User: A phenylalanine sits between glutamates on one helix of my target, a phage tail assembly chaperone from the Bacillus subtilis group.

Target: MAVRKIEIKKSYEEVEIGDSIYKIPFDDDSLKKYESFSKEYYAAVKKLEKVNVNNASDKQLEQLELENERLTKQAIEMFLGEGTYSHIYEQAGRSVFVVAEIVFSLLEVVEEKFQDFQNRGKKYYTK

Starting nanobody: QVQLVESGGGLVQPGRSLRLSCAASGYLLGAGSKAWYRQAPGKQRELVASITSSGSTNYADSVKGRFTISRDNGKNTVYLQMNSLKPEDTAVYYCNVGKEEYWGQGTQVTVSS

Modelled complex:
């Protein structure tokens, strides 16, 4: 054998959510956006989780739910593209909490790919 | 304020089963990653099982094939089914959510004749 085959790996990941398949791009610009957004998203989630719902007023609970939906929609459309939230929301039984679990699944996909990229970089620089 | 409450522990004979439950209260949006840890007297806390938002599981070698972690979507509850219990499984079992951010107070499991 005189010729070696070198395969070009995809720069995207495909995920099936409900009845649809979505592409998540992992080009350099997209990875940069995901890293920045993920930090902001986790920080915002921590703020929401600090609210003491037992002592919250009806207005505070309403604001909590509105912010949860805003963050969840922002995350979905950041990873999957503009206009993708409403279809996923309907398939999630119109529950923002169910869609938020989908967001955490997407974060896991992105984090796994980002770690794989960093581990490859470590091999080249440290050897 | 997020709080985690474990239940389902107790005293059982070797070979029997227990099912632990962990219920979360408060506004827990960051419940993607969930785990069970245990700590026996005089030992360090160790990971027993974990489950990701996508449903991927990981188990300590000492419990593989005997324990099953699962979760109930939409109820913020995680379970640990413990089959074929051994005296070596005796420990306080702790629920963990959010990559070690939230911890329960623990439930005692004692496996003894």
């Amino acid at each position: 054998m005189a010729v070696r085959k070198i395969e070009i790996k995809k720069s995207y990941e495909e995920v099936e959510i409900g009845d649809s398949i979505y592409k998540i791009p992992f080009d350099d610009d997209s990875l940069k956006k995901y890293e920045s957004f993920s930090k902001e998203y986790y920080a915002a989630v921590k703020k929401l989780e600090k609210v003491n719902v037992n002592n919250a007023s009806d207005k505070q609970l309403e604001q909590l739910e509105l912010e949860n939906e805003r963050l969840t929609k922002q995350a979905i459309e950041m990873f999957l593209g503009e206009g993708t939230y409403s279809h996923i929301y309907e398939q999630a039984g119109r529950s923002v909490f169910v869609v938020a679990e989908i967001v955490f699944s997407l974060l896991e996909v992105v984090e796994e790919k980002f770690q794989d990229f960093q581990n490859r970089g470590k091999k080249y620089y440290t050897k | 304020q997020v709080q985690l409450v474990e239940s389902g522990g107790g005293l059982v004979q070797p070979g029997r089963s227990l099912r632990l439950s962990c219920a979360a209260s408060g506004y827990l949006l960051g419940a993607g990653s969930k785990a069970w840890y245990r700590q026996a007297p005089g030992k360090q806390r160790e990971l027993v099982a974990s489950i990701t938002s996508s449903g991927s599981t990981n188990y300590a070698d000492s419990v593989k094939g005997r324990f099953t972690i699962s979760r109930d979507n939409g109820k913020n509850t995680v379970y640990l089914q413990m089959n074929s219990l051994k005296p070596e499984d005796t420990a306080v079992y702790y629920c963990n959510v959010g990559k070690e951010e939230y911890w329960g107070q623990g439930t005692q499991v004692t496996v003894s004749s």

Model: That is the target's Phe104, between Glu101 and Glu108. All structures and binding changes here are computed predictions, not observations. Numbering is sequential, not an antibody scheme. Mutated residues are the binder's, and their contact partners the target's. Each mutant is built on and compared with the incumbent, the best design so far.

User: Tyr27 in CDR1 packs against Leu48, Leu64, Glu65, Asn68 and Phe97, hydrogen-bonding to Asn68. Any binding benefit from lysine in its place?

Model: None, it's a predicted liability. No reliable pose emerges, probably because a charged chain suits this largely hydrophobic pocket poorly.

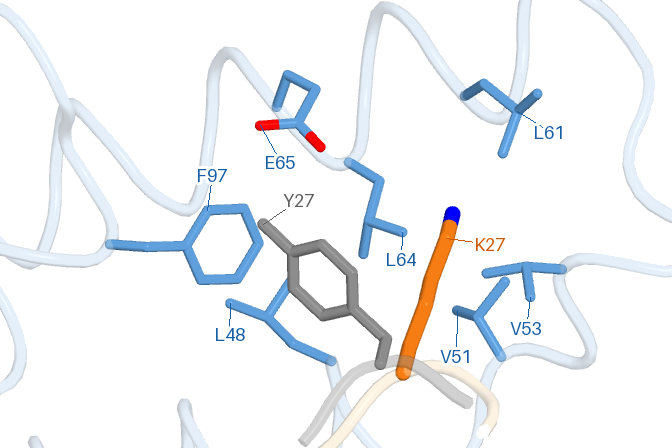
Lysine in place of Tyr27 (new orange, old gray), overlaid on the earlier pose near target Leu48, Leu64 and Phe97 (blue). Here and below, any dashes link polar atoms that lie close in one sampled model; only those that persist from model to model count as bonds in the text.

User: Is leucine in place of Tyr27 favourable or unfavourable, with lysine in place of CDR2's Ser54, which hydrogen-bonds to Glu108?

Model: Unfavourable, as predicted. Placement is uncertain, and either lost side chain could matter.

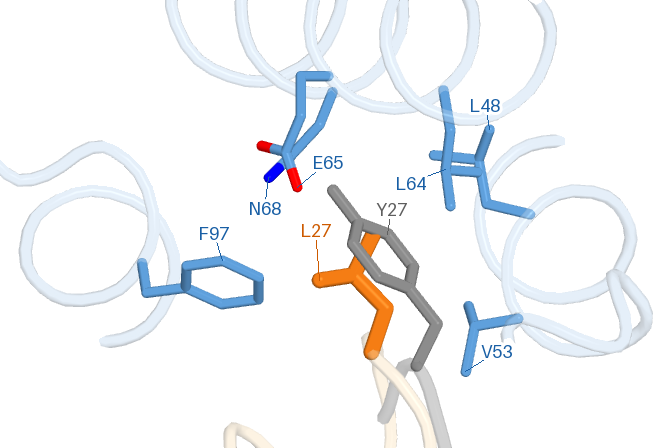
Leucine in place of Tyr27, overlaid on the earlier pose near target Leu48 and Phe97.

User: Gly30 grazes Glu49 and Phe104; CDR3's Gly98 has no steady partner. Do histidine and arginine in their respective places raise, lower or preserve binding?

Model: They raise predicted binding, giving a new incumbent. His30 packs against Phe97 and Glu101 and hydrogen-bonds to Phe97's backbone. Arg98 salt-bridges Glu49 and lies against Phe104, plausibly suiting this acidic, aromatic surface. The pose shifts, with binder Leu28 taking over Val45 and Asn68 from Leu29. Neither mutation earns sole credit.

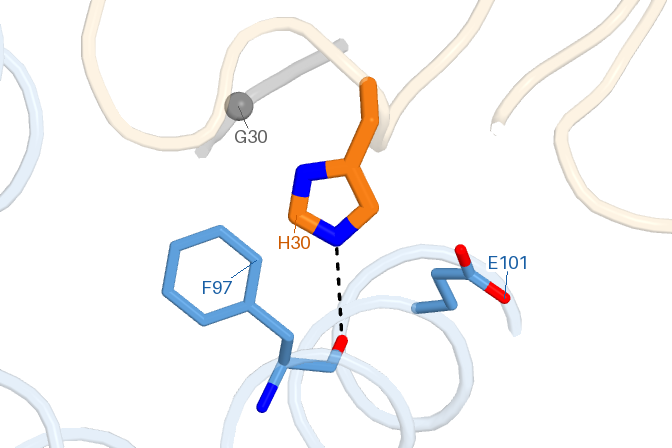
Histidine in place of Gly30 near target Phe97 and Glu101, with the old binder overlaid on the new pose.

User: Given those contacts, any benefit from glycine in place of His30 and phenylalanine in place of Arg98?

Model: None, a large predicted liability, without a dependable pose. Phenylalanine cannot form the salt bridge, which may contribute.

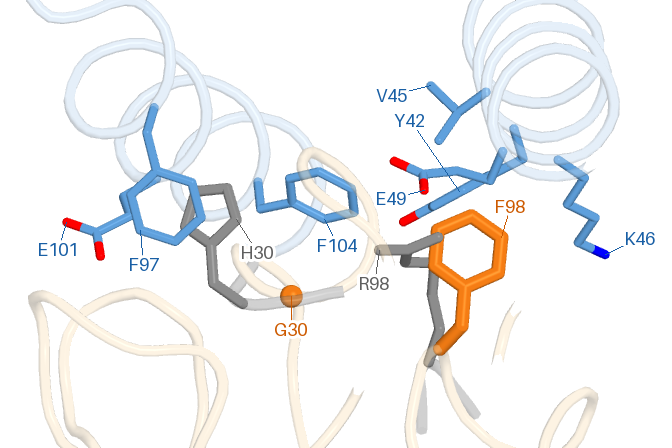
Phenylalanine in place of Arg98 and glycine in place of His30, near target Glu49, Phe97 and Phe104.

User: Is that pair favourable with glycine in place of Ala31, which rests against Glu101 and Phe104?

Model: Strongly unfavourable in the model, again with uncertain placement. Ala31's share cannot be separated out.

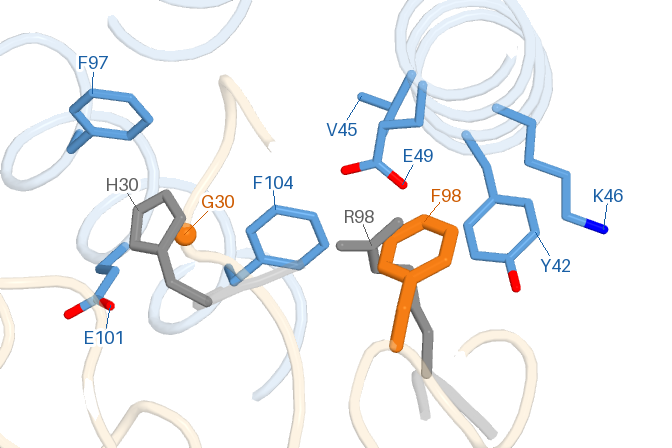
Phenylalanine in place of Arg98 and glycine in place of His30, near target Glu49, Glu101 and Phe104.

User: Ser53 hydrogen-bonds to Glu108, and Tyr102 to Glu49. How does binding respond to glycine in place of both, plus phenylalanine in place of the pocket's Tyr27?

Model: Predicted binding drops sharply, with no convincing pose. Each mutation removes a hydrogen-bonding hydroxyl, so the losses may add up.

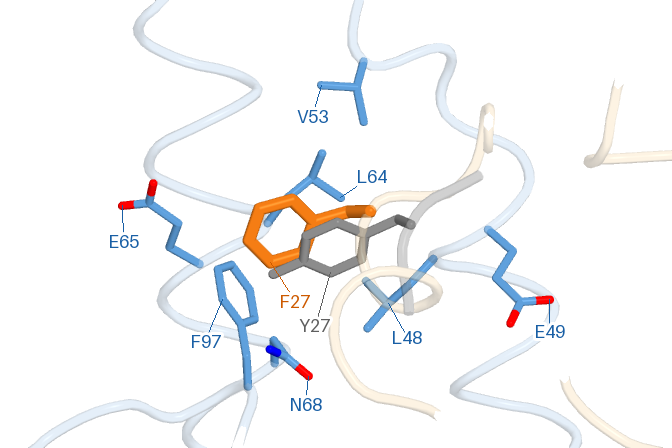
Phenylalanine in place of Tyr27, near target Leu48, Asn68 and Phe97.

User: Any benefit from leucine in place of His30, beside Phe97, and aspartate in place of Tyr102, beside Glu49?

Model: None, a predicted liability, despite a new salt bridge from binder Lys34 to Glu101. Leu30 only brushes Glu101, and Asp102 has no lasting contact, perhaps repelled by Glu49.

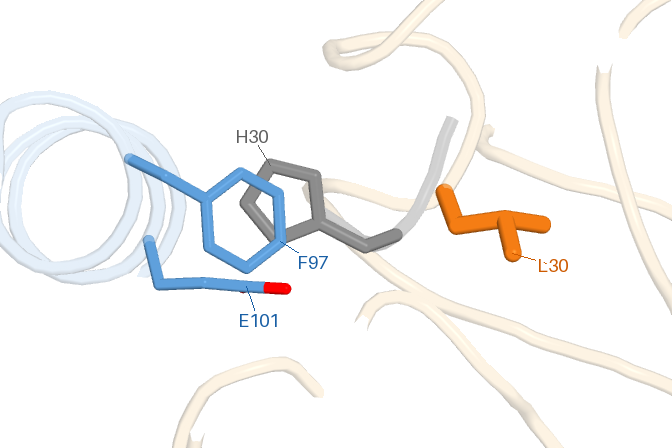
Leucine in place of His30, near target Phe97 and Glu101.

User: Favourable or unfavourable: alanine in place of the pocket's Tyr27, and threonine in place of Ser53, Glu108's partner?

Model: Predicted unfavourable. Thr53 keeps the Glu108 bonds, while Ala27 reaches only Leu64, so the emptied pocket is the likelier cause.

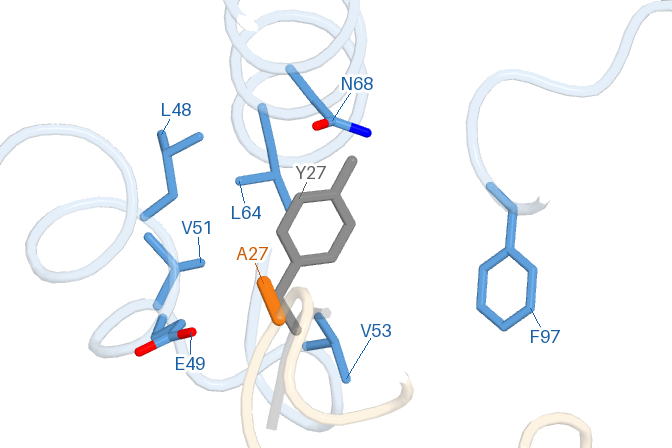
Alanine in place of Tyr27, near target Leu48, Leu64 and Phe97.

User: His30 bonds to Phe97, while Arg98 and Tyr102 engage Glu49. What do isoleucine, tryptophan and arginine in their respective places do to binding?

Model: They lower it greatly in the prediction, leaving no trustworthy pose. Removing both established Glu49 partners may be responsible.

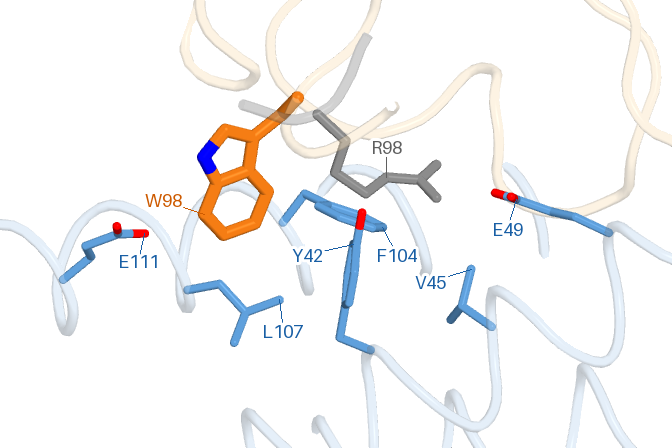
Tryptophan in place of Arg98, near target Tyr42, Glu49 and Phe104.

User: Leu29 touches Glu49; Gly32 skims Phe104 and Glu108. Any benefit from phenylalanine in place of Leu29 and leucine in place of Gly32?

Model: None, a major predicted liability. The pose is unresolved, and the added bulk may crowd CDR1.

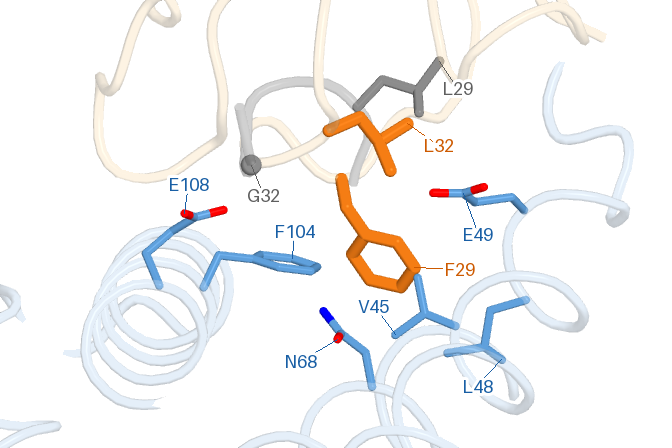
Phenylalanine in place of Leu29 and leucine in place of Gly32, near target Glu49 and Phe104.

User: Ser54 now only brushes Ser105 and Glu108. Is asparagine in its place favourable or unfavourable?

Model: Neither, it looks neutral in the model, so the incumbent stays. Asn54 makes the same glancing contacts, suggesting little depends on it in this pose.

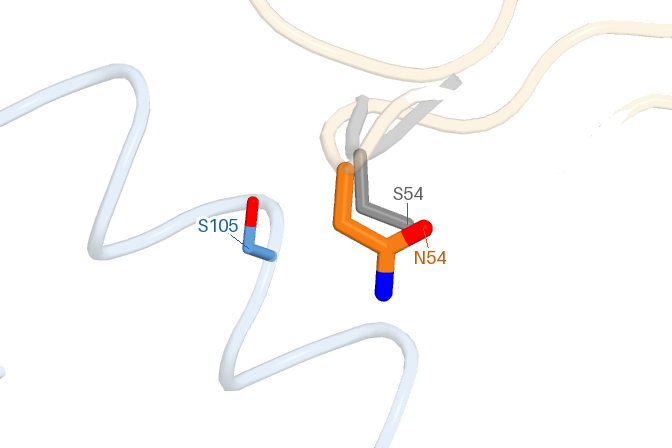
Asparagine in place of Ser54, near target Ser105.

User: Leu28 packs against Val45 and Asn68, and Ser33's backbone bonds to Glu108. How does binding fare with valine in place of Leu28, lysine in place of Ser33 and isoleucine in place of the peripheral Ser54?

Model: Predicted binding falls steeply. With no credible pose, contacts cannot identify the cause.

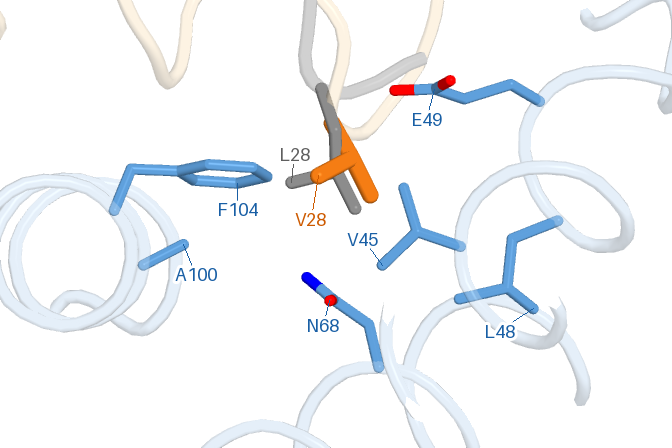
Valine in place of Leu28, near target Val45 and Asn68.

User: Any benefit from tryptophan alone in place of Gly32, at the edge of Phe104 and Glu108?

Model: None, a severe predicted liability, with no settled pose. The loop probably lacks room for the ring.

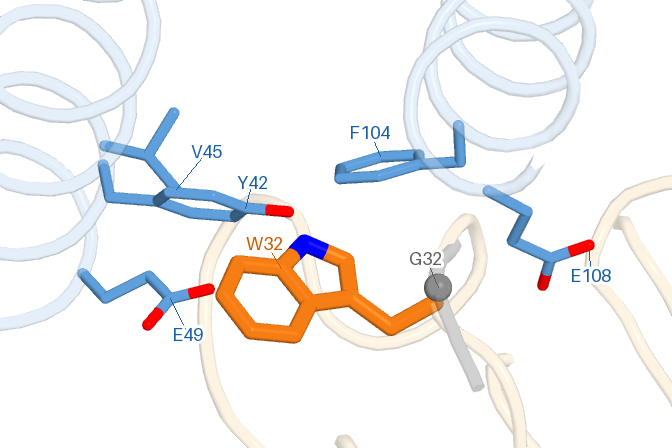
Tryptophan in place of Gly32, near target Phe104 and Glu108.

User: Ala31 contacts Glu101 and Phe104; Thr52 grazes Glu108. Is arginine in place of each favourable?

Model: Very unfavourable, by prediction, and placement is unreliable. Opposite charges nearby may not compensate for two long side chains.

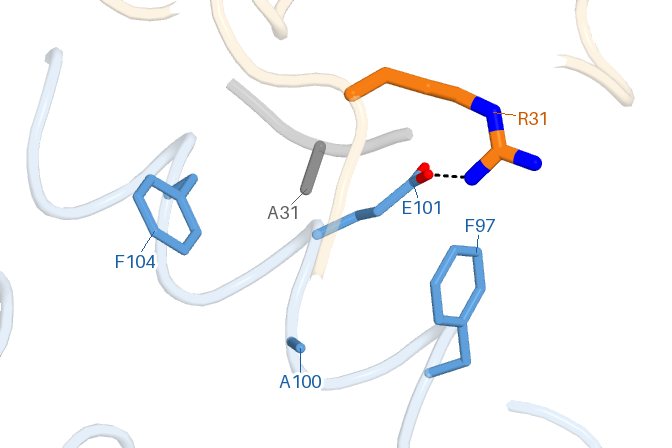
Arginine in place of Ala31, near target Glu101 and Phe104.

User: Does serine in place of the lightly touching Gly32 raise, lower or preserve binding?

Model: It lowers predicted binding. Ser32 only skims Glu49 and Phe104, and binder Ser53 loses its packing against Ser105. Glycine's size or backbone freedom seems to matter.

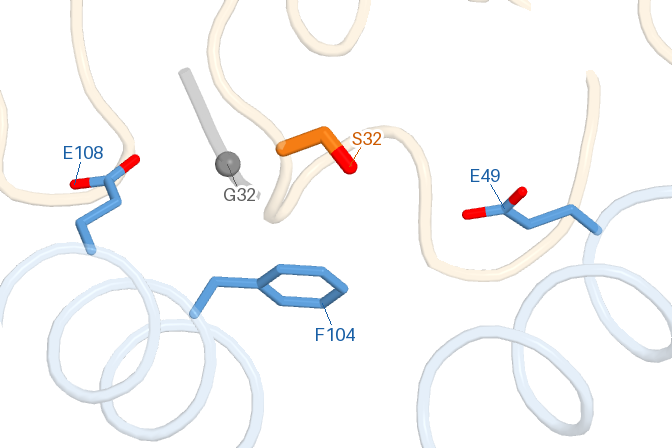
Serine in place of Gly32, near target Glu49 and Phe104.

User: Any benefit from isoleucine in place of Ala31, against Glu101 and Phe104?

Model: None, a predicted liability. Ile31 adds Ala100, and backbone bonds form elsewhere, but Tyr27's bond to Asn68 and His30's to Phe97 disappear. Extra bulk likely displaces the loop.

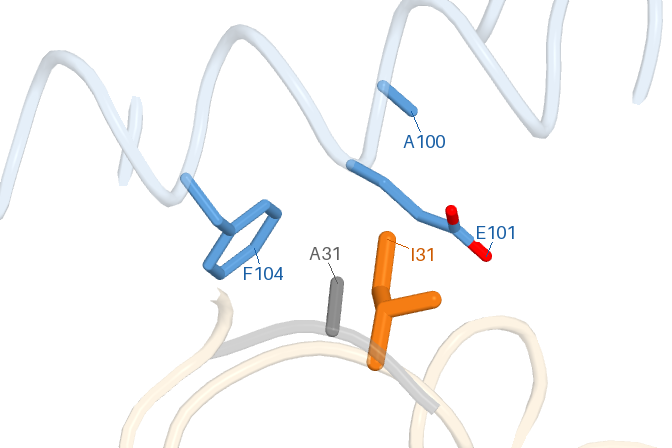
Isoleucine in place of Ala31, near target Ala100, Glu101 and Phe104.

User: Is glycine in place of Leu28, which touches Val45 and Asn68, favourable or unfavourable?

Model: Predicted favourable, and it becomes the incumbent. Gly28 has no steady contact, while binder Ser53 trades Ser105 packing and a Glu108 bond for a bond to Glu101's backbone. Contacts don't explain the gain; perhaps the loop relaxes.

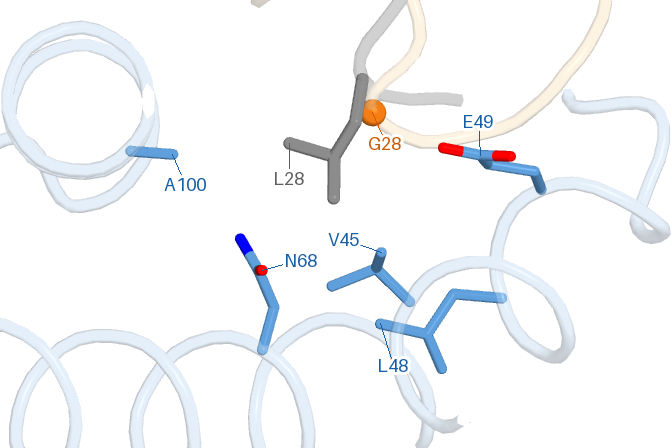
Glycine in place of Leu28, near target Val45 and Asn68.

User: Thr52 now packs against Glu108, and Arg98 still pairs with Glu49. What happens to binding with isoleucine in place of Thr52 and proline in place of Arg98?

Model: It falls heavily in the model, with no reliable pose. Proline removes the charge and constrains the backbone, though isoleucine may contribute.

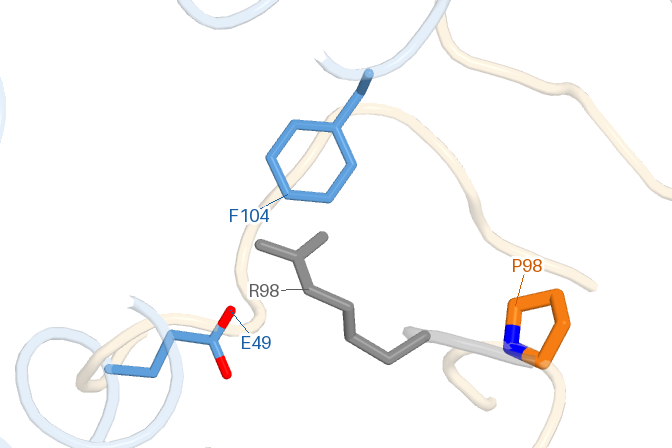
Proline in place of Arg98, overlaid on the earlier pose near target Glu49 and Phe104.

User: Leu29 touches Glu49, His30 touches Phe97 and Glu101, and Thr52 touches Glu108. Any benefit from arginine, glycine and leucine in their respective places?

Model: Yes, a predicted benefit, making this the incumbent. Arg29 only grazes Phe97 and Gly30 has no steady partner, but Leu52 packs against Glu108, Tyr124 and Tyr125. The pose shifts, and binder Gly32's backbone bonds to Glu101. Leucine meeting the aromatic rings plausibly helps, though no mutant isolates it.

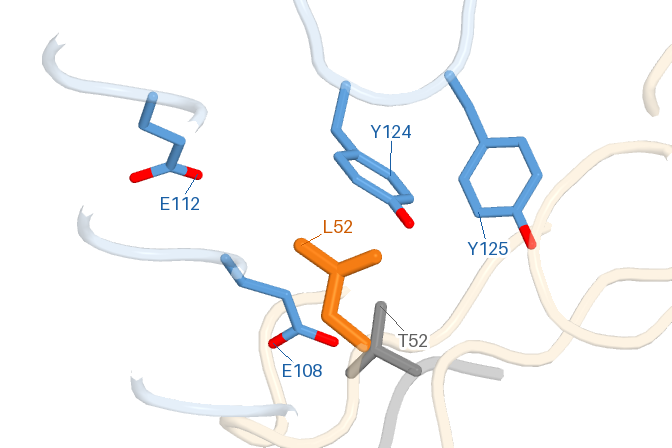
Leucine in place of Thr52, near target Glu108, Tyr124 and Tyr125.

User: Which design is best overall, and what does this target want?

Model: That incumbent is predicted to bind far better than the start, with a moderately confident interface.

Best design: QVQLVESGGGLVQPGRSLRLSCAASGYGRGAGSKAWYRQAPGKQRELVASILSSGSTNYADSVKGRFTISRDNGKNTVYLQMNSLKPEDTAVYYCNVRKEEYWGQGTQVTVSS

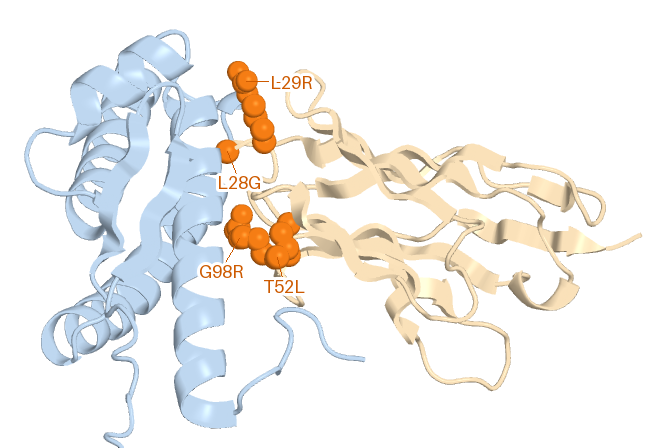
The final complex, target pale blue and binder pale orange, with side chains differing from the start as orange spheres.

It carries Gly28, Arg29, Leu52 and Arg98, with position 30 back to glycine.

The predictions favour tyrosine at binder position 27, filling the target's Leu48, Val53, Leu64 and Phe97 pocket and bonding to Asn68. They favour positive or hydrogen-bonding partners for the target's glutamates: Arg98 and Tyr102 for Glu49, Arg71 for Glu101, and Ser53 and Ser54 for Glu108. The target's tail tyrosines, Tyr124 and Tyr125, offer packing for Leu52 and its neighbours.

They also favour small CDR1 residues: glycine at 28 and 32, and alanine at 31 against the target's Phe104. Avoid bulk at 31 and 32, and replacing Tyr27. Every mutant lacking Arg98 after its introduction fares far worse in the predictions, so keep it, although those mutants all carry other mutations too.